Interviewer: What surface does this binder cover on its target, a flagellar basal body-associated FliL family protein from Desulfovibrio?

Designer: Mostly one face of a helix, where valine, leucine and alanine form a nonpolar patch. Acidic residues lie at one end, and a strand runs alongside.

Interviewer: The target sequence is: GAAQQSPPAGARIERQSDLPRSSGMVLPLPPVTVNLSDPGGRRYLKLGMEVEVNADVSAELKAHSARIRDAVIMLLAGKSYGDISTPDGKVLLKAEIAARLNQILGAQRVVRVYLTDFVVE

The starting minibinder, 69 residues long, is: NEEERIRDELIDLVEIIYIMVIDPFEDEKKKKEVTKLFRELIKAIFRGDNYEKISALLEKIAKMIEEVQ

Folding the sequences together gives this model.
Amino acid sequence: GAAQQSPPAGARIERQSDLPRSSGMVLPLPPVTVNLSDPGGRRYLKLGMEVEVNADVSAELKAHSARIRDAVIMLLAGKSYGDISTPDGKVLLKAEIAARLNQILGAQRVVRVYLTDFVVE
Amino acid sequence: NEEERIRDELIDLVEIIYIMVIDPFEDEKKKKEVTKLFRELIKAIFRGDNYEKISALLEKIAKMIEEVQ
């Protein structure tokens, strides 16, 4: 609240740790267009993403860009619009992408994925 | 409002837990099962289900995690 605008040193440390250089770094990913698995016809998802990371892995993300794109496409290939259109579906999708990126990176670097574009045609 | 903020924080925590725990699941069938439970947990949180239902889902997830270890 308002009483917390100039918090004690301990509270400042907690807030500063929420924004350490490694935990506050957000890196863009190239957009992905994916065919969704709809029984009534094919639908396309245009997905824009950014990743929050705990270390600067921008070079690694760039080096693995094809693997990342392929992994996202494969993750989404079996999903329908109904699977991802709801808030719970989007939360799970974000978590699944983050986990797959960490597998590709070989370490727990991605702490969150942000969906910056989500367009279904 | 405060209820939405608490819900958002709980959702964030569930996201983090999934990311941390899913990698050890080598069996794709079990991975799909635990992922489905995580989705049900996320749904329950968004609906504002009571703590008994949320706790039951967490216990199922914990059992599946232990079985993989």
């Amino acid at each position: 609240g308002a009483a917390q605008q100039s918090p004690p040193a301990g509270a400042r440390i907690e807030r500063q740790s929420d924004l350490p250089r490694s935990s506050g770094m957000v890196l863009p990913l190239p957009p992905v267009t994916v065919n969704l698995s709809d029984p009534g016809g094919r639908r396309y998802l245009k997905l824009g993403m950014e990743v929050e990371v705990n270390a600067d892995v921008s070079a690694e993300l760039k080096a693995h860009s094809a693997r990342i794109r392929d992994a996202v496409i494969m993750l989404l290939a079996g999903k329908s619009y109904g699977d991802i259109s709801t808030p719970d579906g989007k939360v799970l999708l974000k978590a699944e992408i983050a986990a797959r990126l960490n597998q590709i990176l070989g370490a727990q670097r991605v702490v969150r994925v942000y969906l910056t574009d989500f367009v279904v045609e | 409002n405060e209820e939405e903020r608490i819900r958002d924080e709980l959702i964030d925590l569930v996201e983090i837990i999934y990311i941390m725990v899913i990698d050890p699941f080598e069996d794709e069938k079990k991975k799909k099962e635990v992922t489905k439970l995580f989705r049900e947990l996320i749904k329950a949180i968004f609906r504002g289900d009571n703590y008994e239902k949320i706790s039951a889902l967490l216990e199922k997830i914990a059992k599946m995690i232990e079985e993989v270890q």

How do they meet?

Designer: Every structure and binding outcome here is a computed prediction, not a measurement. The binder's first helix lays I11, E15, Y18 and I19 along the target helix, while its D12 pairs with target R112. From the second helix, T35, R39, I42, K43 and F46 cover the area around target D88 and L92. Each mutant is compared with the reference, meaning the best design so far.

Interviewer: Which way does binding move with Y18->R + I42->L?

Designer: Predicted binding deteriorates sharply. In the reference, binder Y18 rests against target L92, A95 and E96, and binder I42 against target D88, V91 and L92. The mutant cannot be placed reliably, so there are no new contacts to read. Putting a charge on a largely nonpolar patch could be costly, but this pair alone cannot assign blame.

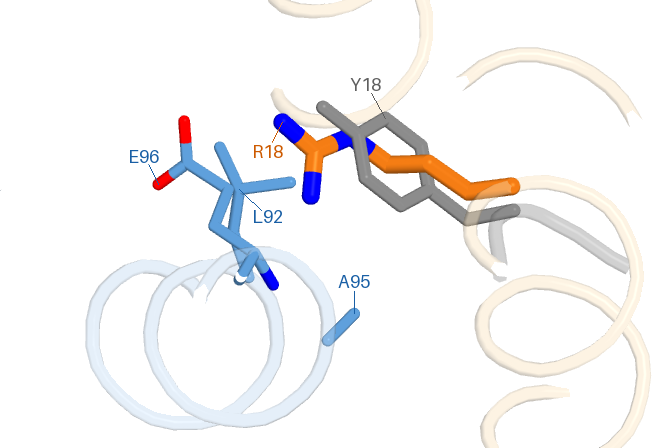
Y18->R is overlaid on the earlier pose near target L92, A95 and E96, with the old side chain gray, the new one orange and target residues blue. These views use one predicted model apiece and draw its polar contacts as dashes; a bond that most other predictions lack is treated as absent in the text.

Interviewer: Is E15->Q + I16->Q a better binder than the reference?

Designer: Yes, it is predicted to be better, and it becomes the reference. On the binder's first helix, Q15 gives up the glutamate's salt bridge to target K94 but hydrogen bonds to the backbone of target V91, staying against A95. Binder I16 only grazes target V111 and R112, whereas Q16 hydrogen bonds to the V111 backbone. Binder D12 loses its packing against target R112. Amides that reach the backbone plausibly explain the gain, though neither mutation can take sole credit.

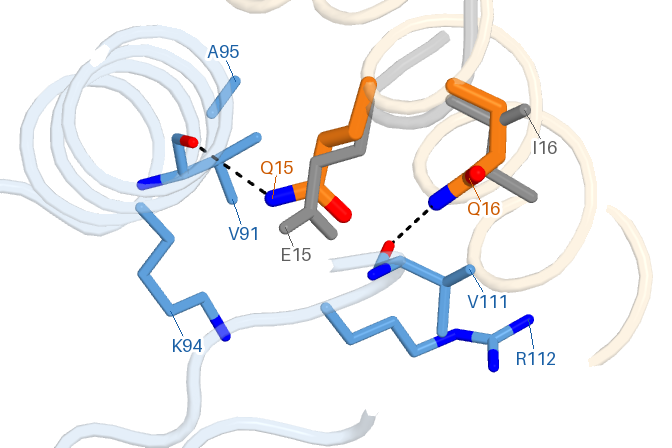
E15->Q + I16->Q is shown with target V91, K94, A95, V111 and R112.

Interviewer: How would you rate Y18->F?

Designer: Neutral, by the prediction, so the reference stays. Binder Y18 now touches target A95 and E96, and phenylalanine keeps both while adding L92. Elsewhere, binder D23 loses a hydrogen bond to target Q103. The tyrosine's hydroxyl appears dispensable as long as the ring remains.

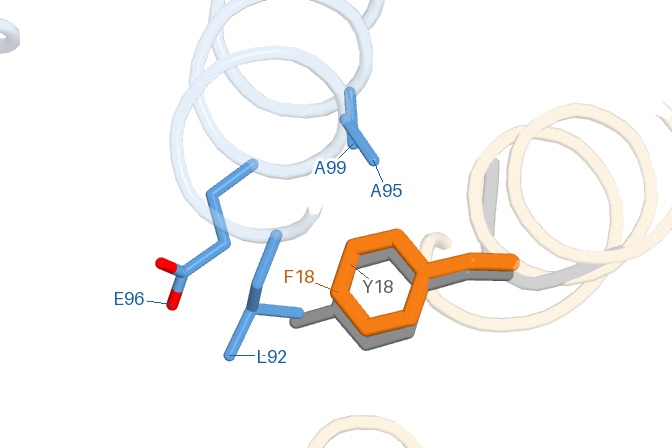
Y18->F is shown with target L92, A95, E96 and A99.

Interviewer: Can I order I42->L without worrying about losing binding?

Designer: Binding is expected to hold steady, though the mutation is not carried forward. Leucine meets the same target residues, D88, V91 and L92. Binder Y18 gains contact with target L92, and binder D23 loses its bond to target Q103. Since this swap is tolerated alone, Y18->R looks like the cause of the earlier collapse.

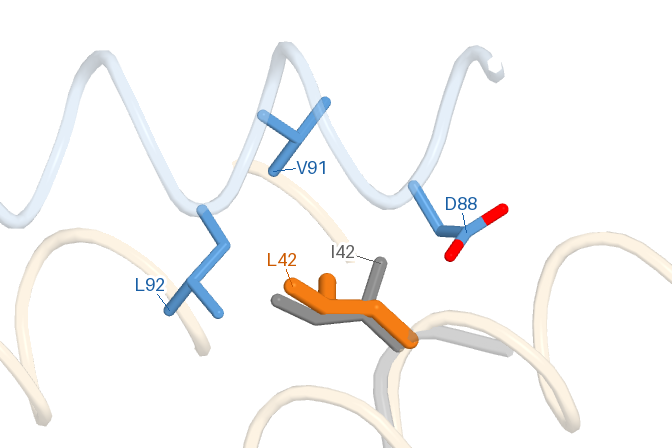
I42->L is shown with target D88, V91 and L92.

Interviewer: In which direction, if any, does D23->N shift binding?

Designer: Upward: modelled binding improves, and this is the new reference. In the loop after the binder's first helix, D23 hydrogen bonds to target Q103. Asparagine instead leans on Q103 and bonds to the backbone of target A99, while binder Y18 regains target L92. Unlike aspartate, asparagine can donate a hydrogen bond to a backbone carbonyl, which may be its advantage.

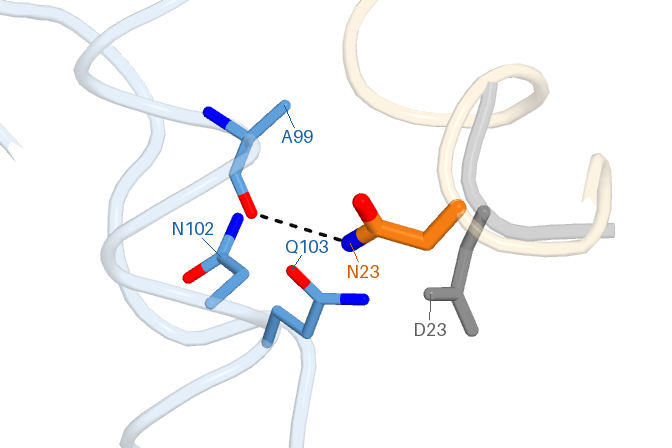
D23->N is shown with target A99, N102 and Q103.

Interviewer: Does R39->Y make a better binder?

Designer: No, it is predicted to be poorer. From the second helix, binder R39 hydrogen bonds to target T86 and the D83 backbone, forms a salt bridge with D88, and touches L92. Tyrosine lies against D88 and L92 but makes none of those polar links. This acidic corner seems to suit arginine's charge and multiple donors.

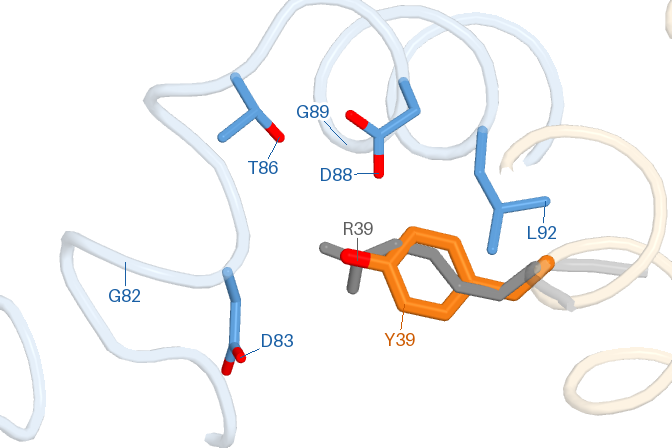
R39->Y is shown with target G82, D83, T86, D88, G89 and L92.

Interviewer: What is your rating of N23->P?

Designer: Most likely harmful to predicted binding. Proline touches target A99 and Q103, and its backbone hydrogen bonds to Q103, but the bond to the A99 backbone disappears. Proline has no donor to offer, which fits the reading of asparagine's role, and it may also constrain the loop.

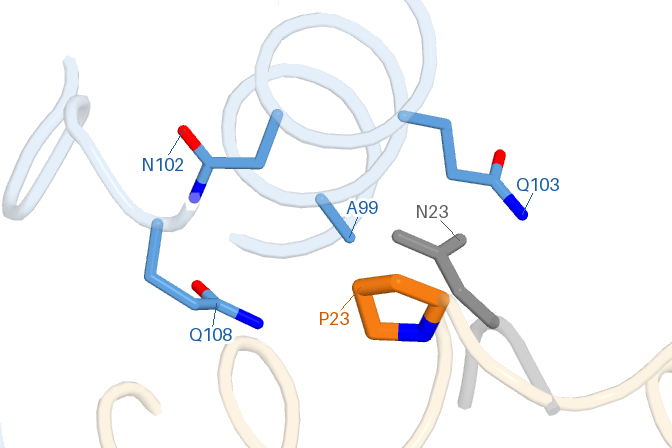
N23->P is shown with target A99, N102, Q103 and Q108.

Interviewer: Could I use K31->L + R39->K without sacrificing binding?

Designer: No, computed binding drops. On the second helix, binder K31 just brushes target Q103, and leucine finds no lasting contact. Binder K39 keeps target L92 and forms a salt bridge with D83, but lacks arginine's links to T86, D88 and the D83 backbone. Binder I22 gains target A99, while binder Y18 loses target L92 and binder N23 loses both its partners. Charge alone may be insufficient at position 39, although the two mutations are not separated.

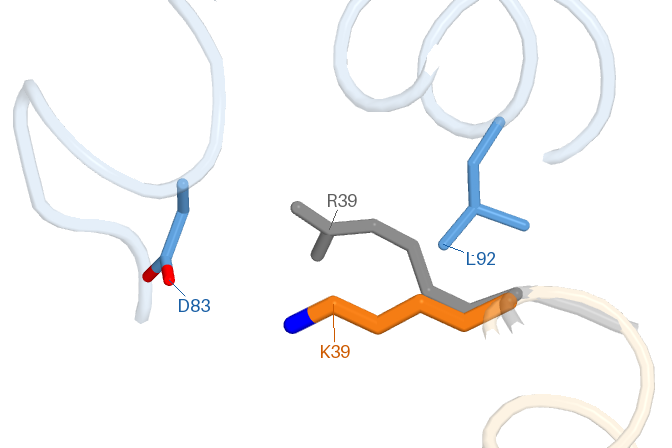
R39->K is shown with target D83 and L92, the old binder overlaid on the new pose.

Interviewer: With N23 now in the binder, does Y18->F move binding either way?

Designer: No change is predicted. Both rings cover target L92, A95 and E96, again suggesting that the ring matters more than its hydroxyl. The reference keeps tyrosine.

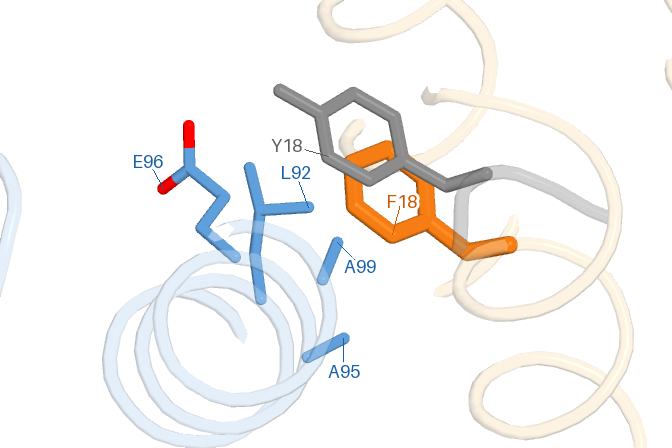
Y18->F is shown beside target L92, A95, E96 and A99.

Interviewer: Is I17->L + Y18->F better than the reference?

Designer: No, they are on par in the prediction. Binder position 17, on the first helix, makes no consistent target contact with either side chain, and F18 preserves the contacts with target L92, A95 and E96.

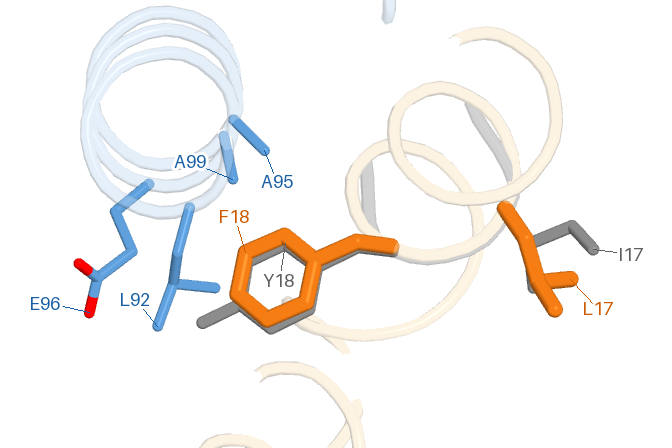
I17->L + Y18->F is shown with target L92, A95, E96 and A99.

Interviewer: How does T35->H + K43->R rate?

Designer: Harmful, according to the prediction. Both sit on the second helix. Binder H35 keeps threonine's contact with target L92 and adds packing and a hydrogen bond to E96. Binder R43 stays against target D88, as lysine does, and adds a salt bridge. These extra contacts do not explain the decline, and neither mutation can be singled out.

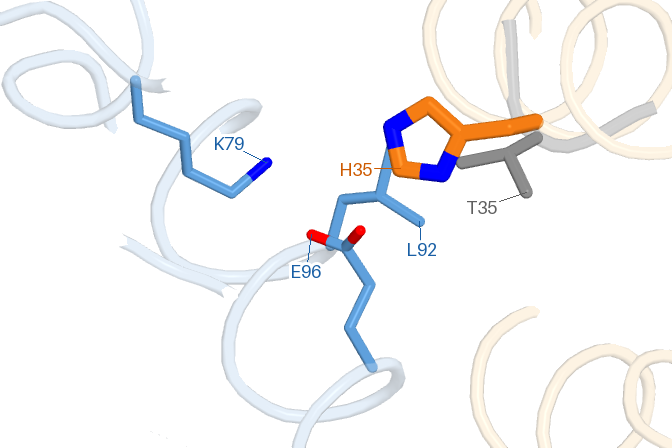
T35->H is shown with target K79, L92 and E96.

Interviewer: Can I order V68->A and expect to keep binding?

Designer: Yes, predicted binding holds steady. This position is on the binder's third helix, where neither valine nor alanine steadily engages the target. The reference is unchanged.

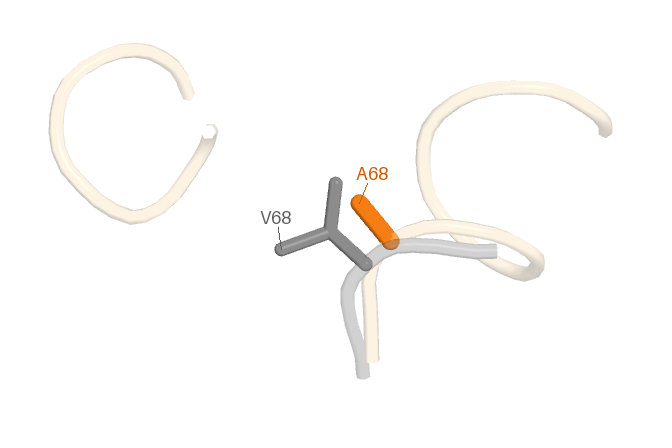
V68->A is shown with no target residue near enough to draw.

Interviewer: What direction does binding take with Q16->E + Y18->R?

Designer: Steeply downward in the prediction, with no dependable bound arrangement. The mutations remove both the amide that bonds to the target V111 backbone and the ring covering target L92, A95 and E96. Both mutants carrying binder R18 fare far worse, which points toward arginine being unsuitable there, though E16 may contribute here.

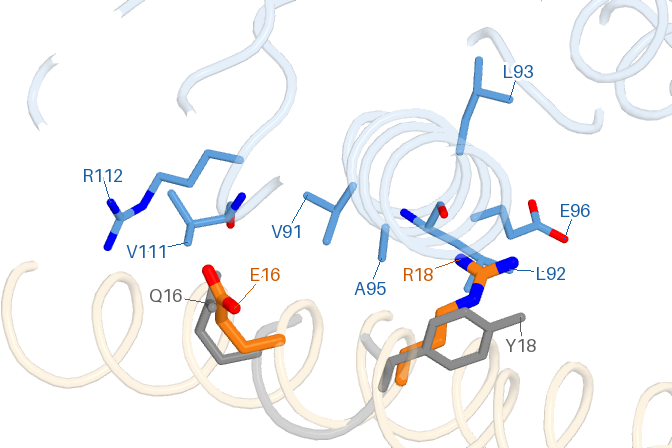
Q16->E + Y18->R is overlaid on the earlier pose with target V91, L92, L93, A95, E96, V111 and R112.

Interviewer: Does Y18->F + M20->H bind better than the reference?

Designer: No, their modelled binding is about equal. Binder F18 again keeps target L92, A95 and E96. At position 20 of the first helix, methionine and histidine both merely skim target Q108, so little seems to depend on that contact.

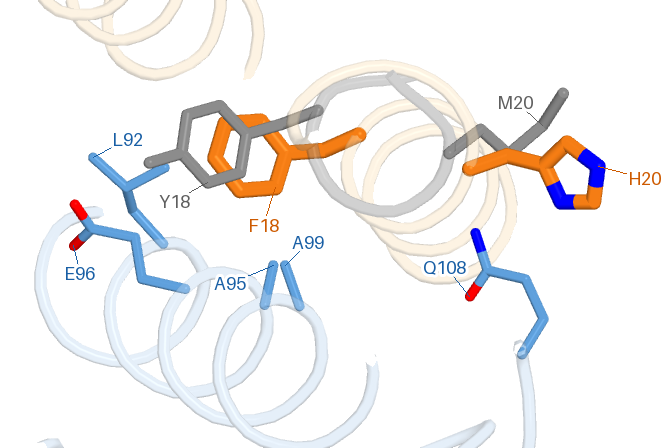
Y18->F + M20->H is shown with target L92, A95, E96, A99 and Q108.

Interviewer: How would you judge F46->L?

Designer: Most likely neutral for predicted binding, so F46 stays. On the binder's second helix, it touches target P87, D88 and V91. The smaller leucine loses V91, perhaps cheaply because binder I11, Q15 and I42 also cover that residue.

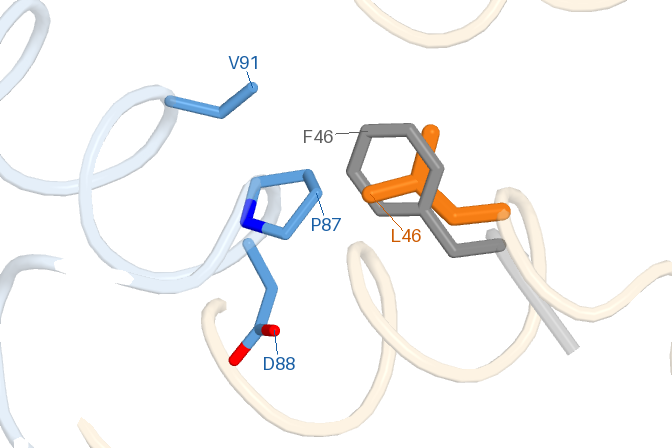
F46->L is shown with target P87, D88 and V91.

Interviewer: Could I introduce E28->Q without losing binding?

Designer: Yes, binding is expected to stay about the same, and the reference stands. Neither side chain at this second-helix position has a stable target contact, so removing the charge appears to matter little.

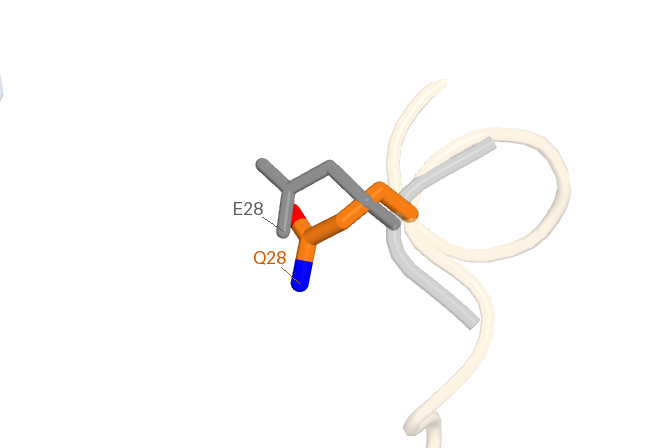
E28->Q is shown with no target residue close enough to include.

Interviewer: Which design comes out best overall?

Designer: The one carrying E15->Q + I16->Q + D23->N. It is predicted to bind better than the start, and its interface is modelled with confidence.

Its sequence is: NEEERIRDELIDLVQQIYIMVINPFEDEKKKKEVTKLFRELIKAIFRGDNYEKISALLEKIAKMIEEVQ

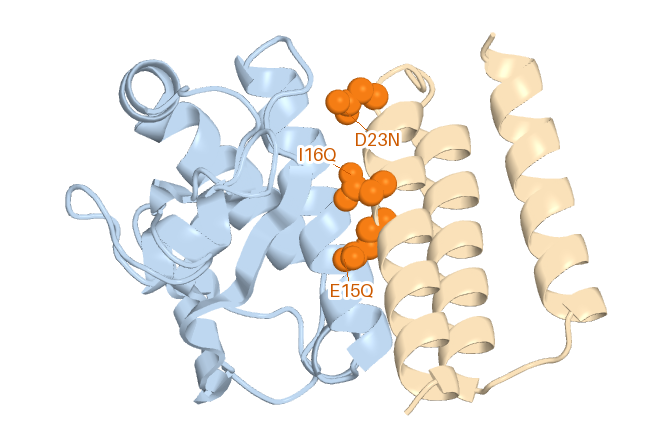
The whole final complex is shown with the target pale blue, the binder pale orange and the side chains changed from the start as orange spheres.

Interviewer: What does this target want from a binder?

Designer: The predictions favor nonpolar cover over target V91, L92 and A95, supplied by binder I11, Y18, I19, I42 and F46. Either tyrosine or phenylalanine serves at 18, and leucine is tolerated at 42 or 46.

Around that core, they favor neutral amides that reach the target backbone: binder Q15 to target V91 and binder Q16 to target V111, supported as a pair, and binder N23 to target A99. They also favor arginine at binder position 39, tying together target D83, T86 and D88. Binder D12 retains its salt bridge to target R112, though its importance is untested.

In the binder, the predictions argue most strongly against combinations with arginine at 18. They also disfavor tyrosine at 39, proline at 23, K31->L + R39->K and T35->H + K43->R. That last pair shows that more contacts need not mean better predicted binding.